# A nanobody interface on a UspA domain protein from Halobacteriales

The target was a UspA domain protein from Halobacteriales, a group of salt-loving archaea; the sequence may be one domain of a longer protein. The binder was a nanobody of 113 residues, numbered sequentially along the chain.

Target sequence: MYDRVLVPTDGSEGTNEAVTHAIDIAEQYGATLHTLYVVESTRSNETPDDDPLHRVQEAGQKAVDRIVKRAQDAGVTSVEATVTRGVPATEILTYVTEMEIDIAVMATAGRSGESRDLLGSISESVVRESPVPVLLVNVGEAV

Starting nanobody: QVQLVESGGGLVQPGRSLRLSCAASGYTSTLFRMAWYRQAPGKQRELVASITYRGSTNYADSVKGRFTISRDNGKNTVYLQMNSLKPEDTAVYYCNVNNWFYWGQGTQVTVSS

Co-folded model of the target and the binder:
Amino acid sequence: MYDRVLVPTDGSEGTNEAVTHAIDIAEQYGATLHTLYVVESTRSNETPDDDPLHRVQEAGQKAVDRIVKRAQDAGVTSVEATVTRGVPATEILTYVTEMEIDIAVMATAGRSGESRDLLGSISESVVRESPVPVLLVNVGEAV
Amino acid sequence: QVQLVESGGGLVQPGRSLRLSCAASGYTSTLFRMAWYRQAPGKQRELVASITYRGSTNYADSVKGRFTISRDNGKNTVYLQMNSLKPEDTAVYYCNVNNWFYWGQGTQVTVSS
Repeated sequence: MYDRVLVPTDGSEGTNEAVTHAIDIAEQYGATLHTLYVVESTRSNETPDDDPLHRVQEAGQKAVDRIVKRAQDAGVTSVEATVTRGVPATEILTYVTEMEIDIAVMATAGRSGESRDLLGSISESVVRESPVPVLLVNVGEAV
Repeated sequence: QVQLVESGGGLVQPGRSLRLSCAASGYTSTLFRMAWYRQAPGKQRELVASITYRGSTNYADSVKGRFTISRDNGKNTVYLQMNSLKPEDTAVYYCNVNNWFYWGQGTQVTVSS
């Protein structure tokens, strides 16, 4: 049923459960695991000398590389890792369409005591517009 | 390390054509978006054209109808066919993939009488 599984990551501990589920699904179906890190755009110009953005891109690359290793260690033989720059929800939805993703697996963000069921703004946007199933993994508040 | 190599630029008369190419190598990411930008002296780099993995295209209004972007996914190469060139198209042309912060040296296009 699923040939291509997407798990977006922001490199944080909050995405770990979504990554675990995505790896398990990919392994069970013999699917390709796609992981995507979006470097959030802070400016609209295309200047090539934004040194702080280089560090964010390097951190994003390390985050997806860790997921690749986790997936390979778990027996997923086909893994695609992508780092891109843009508006996170937009880039995720574009990736889903362009790479023919069958299911996206995303972490939610919960807040202690007030809005535990509230979706993060990125997850909410993706769910509203996704052309494919979105599995939301509720991660609760990190302690 | 991702490496982007642009080629195909040159000096041409108005009304003539050029074909640019850009090869991407050293990649560890799928190249789901490829694009051409250009930068004239003293101006900001601007998007000229983009193409998605499935072939959907977008063009700046100033080049629409004259330029055609295409890609070869088997070679990770993007092309820009530039027809009916005008002096206003004079710039260094850069390719980009996945909106990365990496840029090559670019290829100079000069359109002059």

The site on the target combined an exposed strand (Glu80 to Arg85), a helix running from Glu91 to Met99 with Glu100 just beyond it, a second helix carrying Leu53, His54 and Gln57, and a loop around Thr47 and Pro48. It was rich in glutamate, with Met99 as a prominent hydrophobic feature. The structures were modelled, and every effect on binding described here came from a computed judgement of the interface, not from a laboratory measurement.

## The centre of CDR1 and the tip of CDR2

From what the model said, F32D + R54H likely diminished binding, and by a large margin. In the starting design, binder Phe32 packed against target Thr82, Thr84, Tyr95 and Met99, while Arg54 formed a salt bridge with Glu100 and packed on Glu98 and Glu100. Neither replacement could be placed dependably. Aspartate probably suited this glutamate-rich, partly hydrophobic site poorly, but the two swaps were not separated. The starting design remained the current lead.

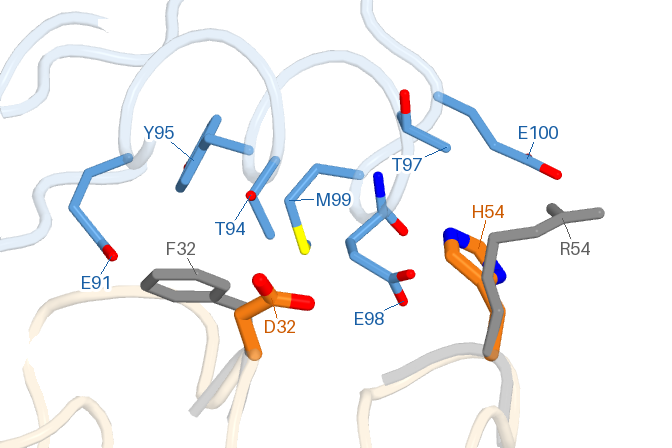
F32D and R54H, laid onto the earlier design's pose, near target Tyr95, Glu98, Met99 and Glu100; the old side chains are gray, the new ones orange and the target's residues blue. Only one of the repeated predictions is pictured each time, with dashes for its possible hydrogen bonds; the text goes by what most predictions agree on, which may be fewer bonds.

Here was the call for Y53F + Y102F: predicted binding was flat. Tyr53 had packed on target Met99 and made a backbone hydrogen bond to Glu98; Phe53 kept the packing but not the hydrogen bond. Tyr102 had rested on His54 and Gln57, and Phe102 only grazed Gln57. Neither tyrosine hydroxyl had a listed hydrogen bond to lose, which may be why little changed. The lead stayed as it was.

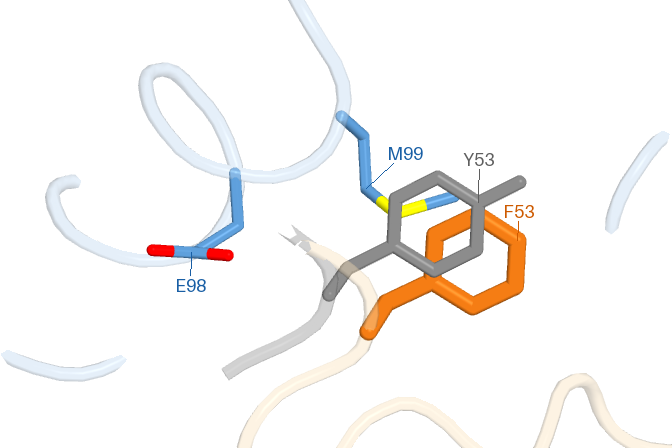
Y53F beside target Glu98 and Met99.

In silico, T28D + S29W + R54H lowered the expected affinity for the target severely. Thr28 had hydrogen-bonded to target Gln61, and Ser29 had used its side chain to reach the backbone of Ala81 and Val83. None of the three new residues settled into a reliable position. Histidine at 54 again replaced an arginine that had paired with Glu100, and its weaker positive character may have contributed, though the variant could not show how much. None of the swaps was kept.

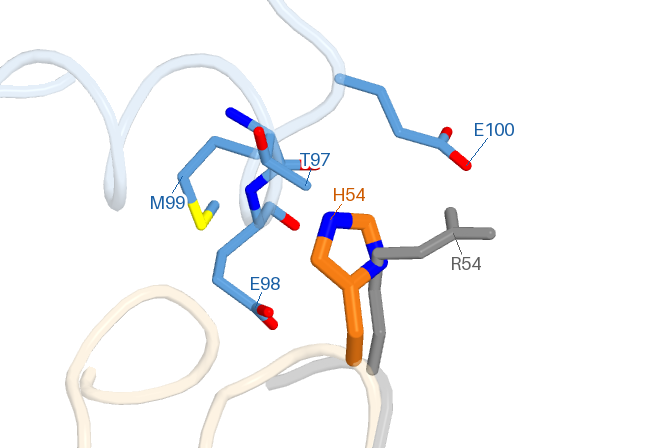
R54H, laid onto the earlier design's pose, near target Thr97, Glu98, Met99 and Glu100.

## Tyr53 and the CDR3 contacts

With Y53T + N99A, predicted binding held steady. Thr53 still packed on Met99 but lost the backbone hydrogen bond to Glu98. Asn99 had packed on target Arg85 and hydrogen-bonded through its side chain to that residue's backbone; Ala99 retained only the packing. Binder Tyr37, in the framework, gained contacts with Thr47 and Pro48, which may have offset the losses. The lead did not change.

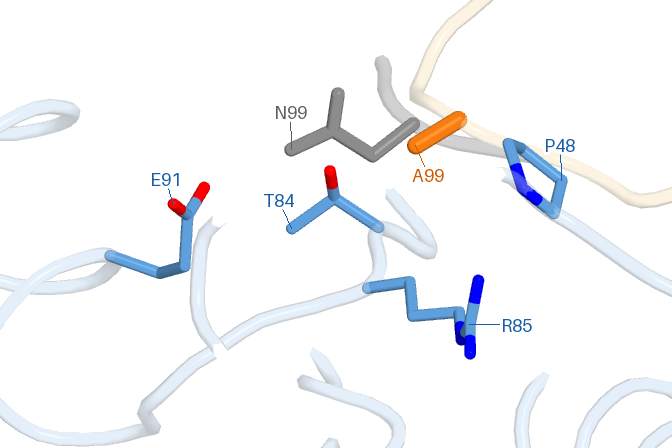
N99A near target Pro48, Thr84, Arg85 and Glu91.

Relative to the current lead, Y53W + Y102H made the nanobody a predicted equivalent binder of the target. Trp53 packed on Met99 as Tyr53 had, again without the backbone hydrogen bond to Glu98. His102 kept only a slight touch on His54 and lost Gln57. The packing made by Tyr102 had therefore probably contributed little. The starting design still led.

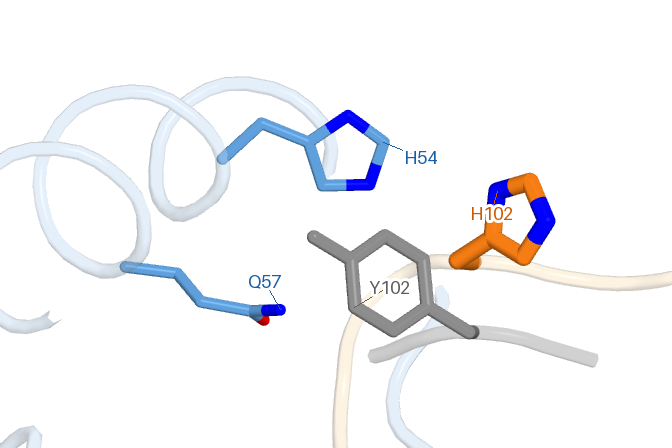
Y102H beside target His54 and Gln57.

## CDR1 along the strand

Introduced into the binder, T30R + F32Y gave a predicted affinity that was compromised. Yet Arg30 replaced a hydrogen bond to target Glu80 with a salt bridge, added a backbone-to-backbone hydrogen bond with Ala81 and still packed on Met99. Tyr32 kept all of Phe32's packing and gained a hydrogen bond to Glu91. The only listed loss was Ser29's hydrogen bond to the backbone of Val83, so the contacts did not really explain the decline. Both swaps were dropped.

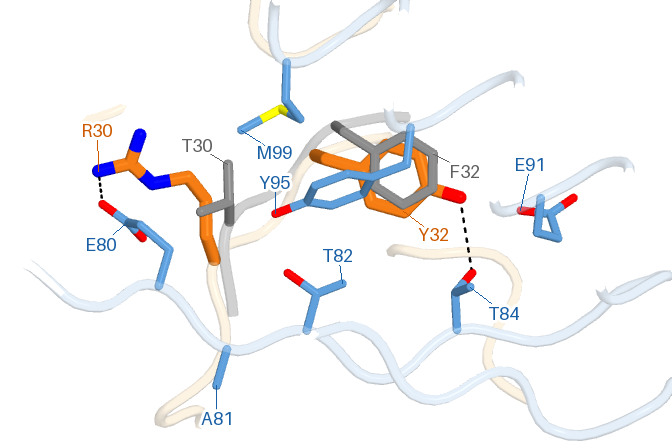
T30R and F32Y among target Glu80, Ala81, Glu91, Tyr95 and Met99.

From what the model said, T30S + S56T likely had no effect on binding. Ser30 preserved the hydrogen bond to target Glu80 but gave up Thr30's packing on Met99. At position 56, serine and threonine alike made only a marginal contact with Glu98. Each swap kept a small side chain with a hydroxyl, a plausible reason for the lack of change. The lead carried on unaltered.

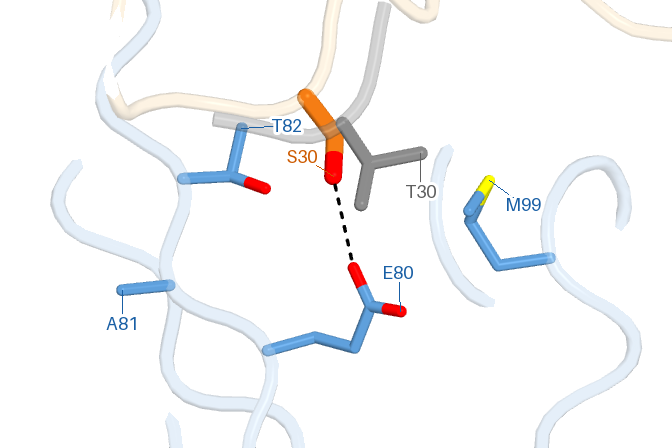
T30S near target Glu80, Ala81, Thr82 and Met99.

Here was the call for S29L + T30Y + F101I: predicted binding was down. Leu29 packed on target Gln61 and Ala81 but could not reproduce serine's hydrogen bonds to the strand backbone. Tyr30 packed on Glu80 and Met99 and gained a backbone hydrogen bond with Ala81, while losing threonine's bond to Glu80. Ile101 spread over Val39, Gln57, Val83, Thr84 and Arg85, giving up Phe101's contact with Leu53. Nearby, Trp100 lost its hydrogen bond to the backbone of Val83. Extra packing perhaps did not repay the lost polar links. The variant was set aside.

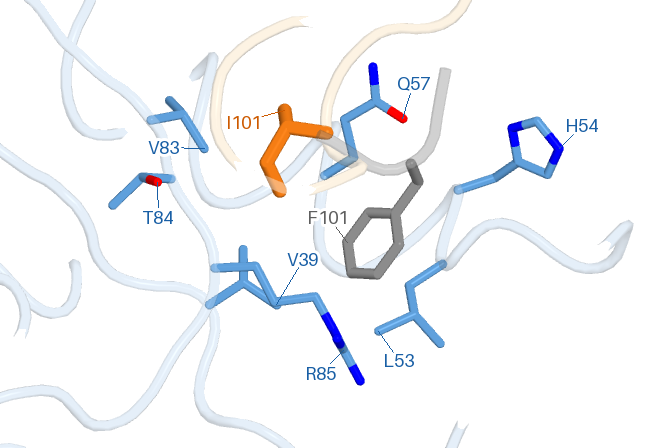
F101I among target Val39, Leu53, Gln57, Val83 and Arg85.

In silico, F32A + R54N lowered the expected affinity for the target. Alanine replaced the phenylalanine that had covered Tyr95 and Met99, and asparagine replaced the arginine that had paired with Glu100. Neither could be positioned with confidence. An uncharged asparagine cannot form that salt bridge, which may be part of the cause; the share due to Ala32 was unresolved. The starting design kept its place.

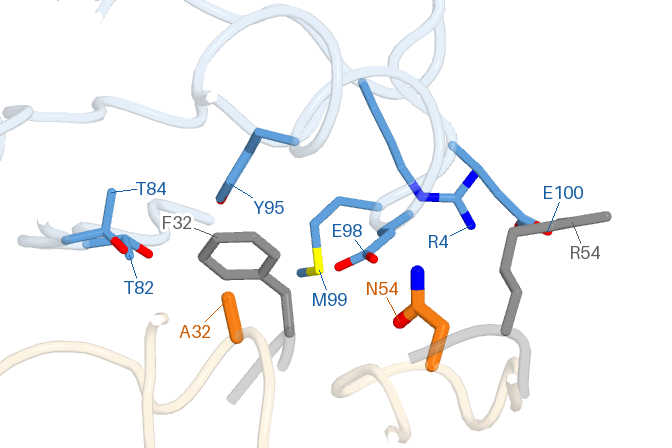
F32A and R54N near target Tyr95, Glu98, Met99 and Glu100.

## The CDR3 tip and its neighbours

With F101V + Y102N, predicted binding improved. Val101 gave up Phe101's packing on target Val39 and Arg85 but held Leu53, added His54 and kept the backbone hydrogen bond to Gln57. Asn102 replaced tyrosine's packing on His54 and Gln57 with a hydrogen bond to Gln57. A polar amide beside a polar glutamine is a plausible source of the gain, though the pair was tested only together. Both swaps were carried forward in a new current lead.

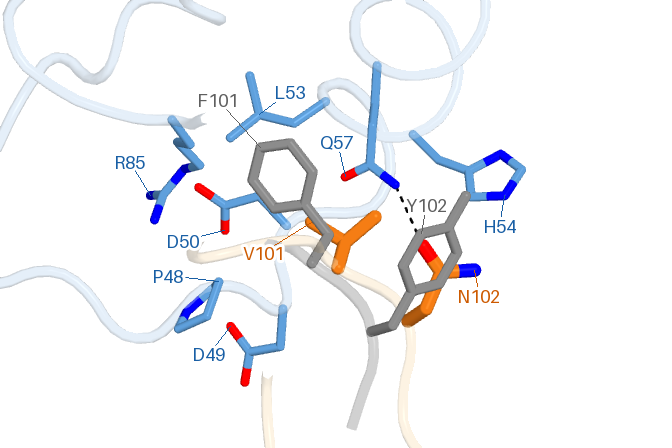
F101V and Y102N near target Leu53, His54 and Gln57.

Relative to the current lead, F32L + G55E made the nanobody a predicted better binder of the target. In that lead, Phe32 had packed on Thr94, Tyr95, Glu98 and Met99; Leu32 kept the last three and exchanged Thr94 for Thr84. Gly55 had only skimmed Glu98, and Glu55 made no lasting contact. Thr30 gained packing on Met99 and Tyr53 a backbone hydrogen bond to Glu98, while Asn98 lost one to Thr84. Leucine's flexible hydrophobic side chain may have suited Met99, but G55E was not tested apart. Both swaps joined the lead.

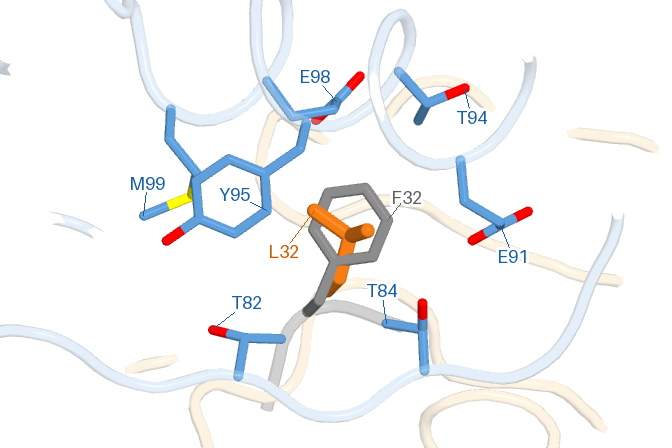
F32L among target Thr84, Thr94, Tyr95, Glu98 and Met99.

Introduced into the binder, Y53W + R54G + V101P gave a predicted affinity that was badly compromised. Trp53 still packed on target Met99 but lost the backbone bond to Glu98. Gly54 kept its own backbone bond to Glu98 yet forfeited the salt bridge with Glu100. Pro101 held Leu53 but lost His54 and the backbone hydrogen bond to Gln57. The missing charge at 54 probably hurt, although V101P could equally have been responsible. The lead was unchanged.

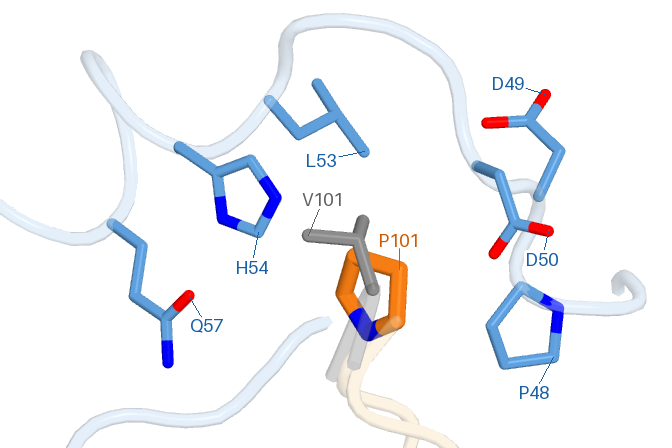
V101P near target Leu53, His54 and Gln57.

From what the model said, N99T + V101L likely diminished binding, again heavily. Thr99 retained packing on target Arg85 and a side-chain hydrogen bond to its backbone, but lost the bond made by Asn99's own backbone. Leu101 packed on Leu53 and His54 as valine had, without the backbone bond to Gln57. Those two losses may have mattered, but they seemed modest beside so large a drop. Neither swap was kept.

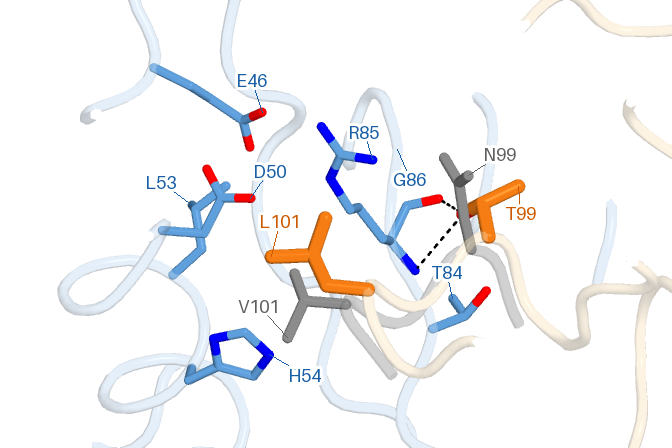
N99T and V101L near target Leu53, His54, Thr84 and Arg85.

## CDR1 and the glutamate-rich rim

Here was the call for S29P + T30S: predicted binding was down. Ser29's side chain had hydrogen-bonded to the backbone of target Val83; Pro29 made no stable contact. Ser30 kept the bond to Glu80 but lost the backbone link with Ala81 and the packing on Met99. Proline has no hydroxyl to replace serine's, a likely contributor, though T30S also cost contacts here. The lead stood.

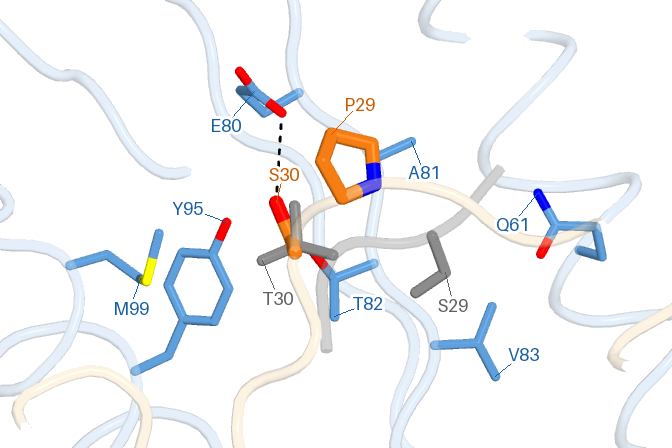
S29P and T30S near target Glu80, Ala81, Val83 and Met99.

In silico, T30R + R33Y + R54K raised the expected affinity for the target. Arg30 formed a salt bridge with target Glu80 and still packed on Met99. Tyr33 exchanged arginine's salt bridge with Glu91 for a hydrogen bond, adding packing on Glu91 and Thr94. Lys54 preserved the salt bridge with Glu100 and the backbone bond to Glu98. Tyr27 and Ser29 gained side-chain hydrogen bonds to the backbone of Ala81, while Ser29 lost its bond to Val83. The new positive charge opposite Glu80 may have helped, but credit could not be divided. All three swaps entered the lead.

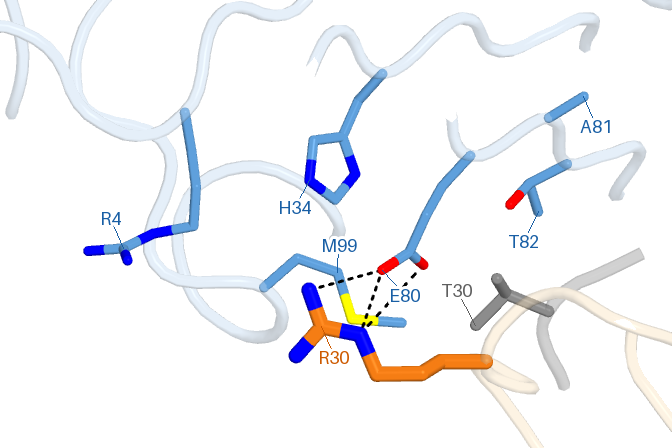
T30R near target Glu80, Ala81, Thr82 and Met99.

With Y27D + Y53I + N98K, predicted binding weakened drastically. Tyr27 had hydrogen-bonded to the backbone of target Ala81, Tyr53 had packed on Met99, and Asn98 had packed on Thr84 and paired backbone to backbone with Arg85. None of the replacements found a trustworthy position. Lysine at 98 would have brought a positive charge near Arg85, one possible cause among three swaps. The variant was rejected.

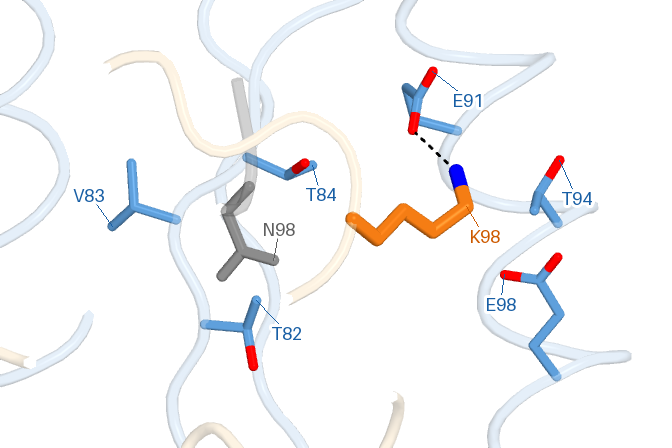
N98K near target Val83, Thr84, Glu91 and Thr94.

## The resulting interface

The best design overall was therefore the lead containing T30R + F32L + R33Y + R54K + G55E + F101V + Y102N. It was predicted to bind far better than the starting nanobody, and its interface was modelled with confidence.

Final nanobody: QVQLVESGGGLVQPGRSLRLSCAASGYTSRLLYMAWYRQAPGKQRELVASITYKESTNYADSVKGRFTISRDNGKNTVYLQMNSLKPEDTAVYYCNVNNWVNWGQGTQVTVSS

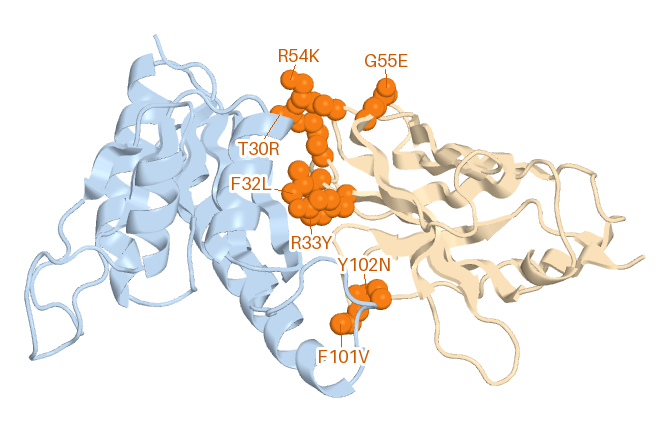
The whole final complex, with the target in pale blue, the binder in pale orange and the side chains that differ from the start as orange spheres.

## What this target wants from a binder

The predictions favored positive charge facing the glutamates. Position 54 kept its salt bridge to Glu100 as arginine or lysine, and every variant with histidine, asparagine or glycine there fell, always alongside other swaps. Arginine at 30 could pair with Glu80, but it appeared in one weaker and one stronger variant, so its value seemed to depend on its companions.

At 32, leucine against Tyr95 and Met99 was favored; aspartate, alanine and tyrosine all appeared in weaker variants. Tyrosine at 33 suited Glu91 and Thr94 within a successful combination. Serine at 29 was worth keeping for its hydrogen bonds to the strand backbone, since tryptophan, leucine and proline all accompanied losses.

In CDR3, valine at 101 and asparagine at 102 were favored together near Leu53, His54 and Gln57, whereas isoleucine, proline and leucine at 101 came with declines. Asn98 and Asn99 lined Arg85; alanine at 99 was tolerated once, but threonine at 99 and lysine at 98 appeared in sharply weaker variants. Position 53 was more forgiving, provided Met99 stayed covered.

The clearest thing to avoid was an acid in CDR1: aspartate at 27, 28 or 32 featured each time in a severe predicted loss, though never alone. Glutamate at 55, in CDR2 and without steady contact, was compatible with a gain.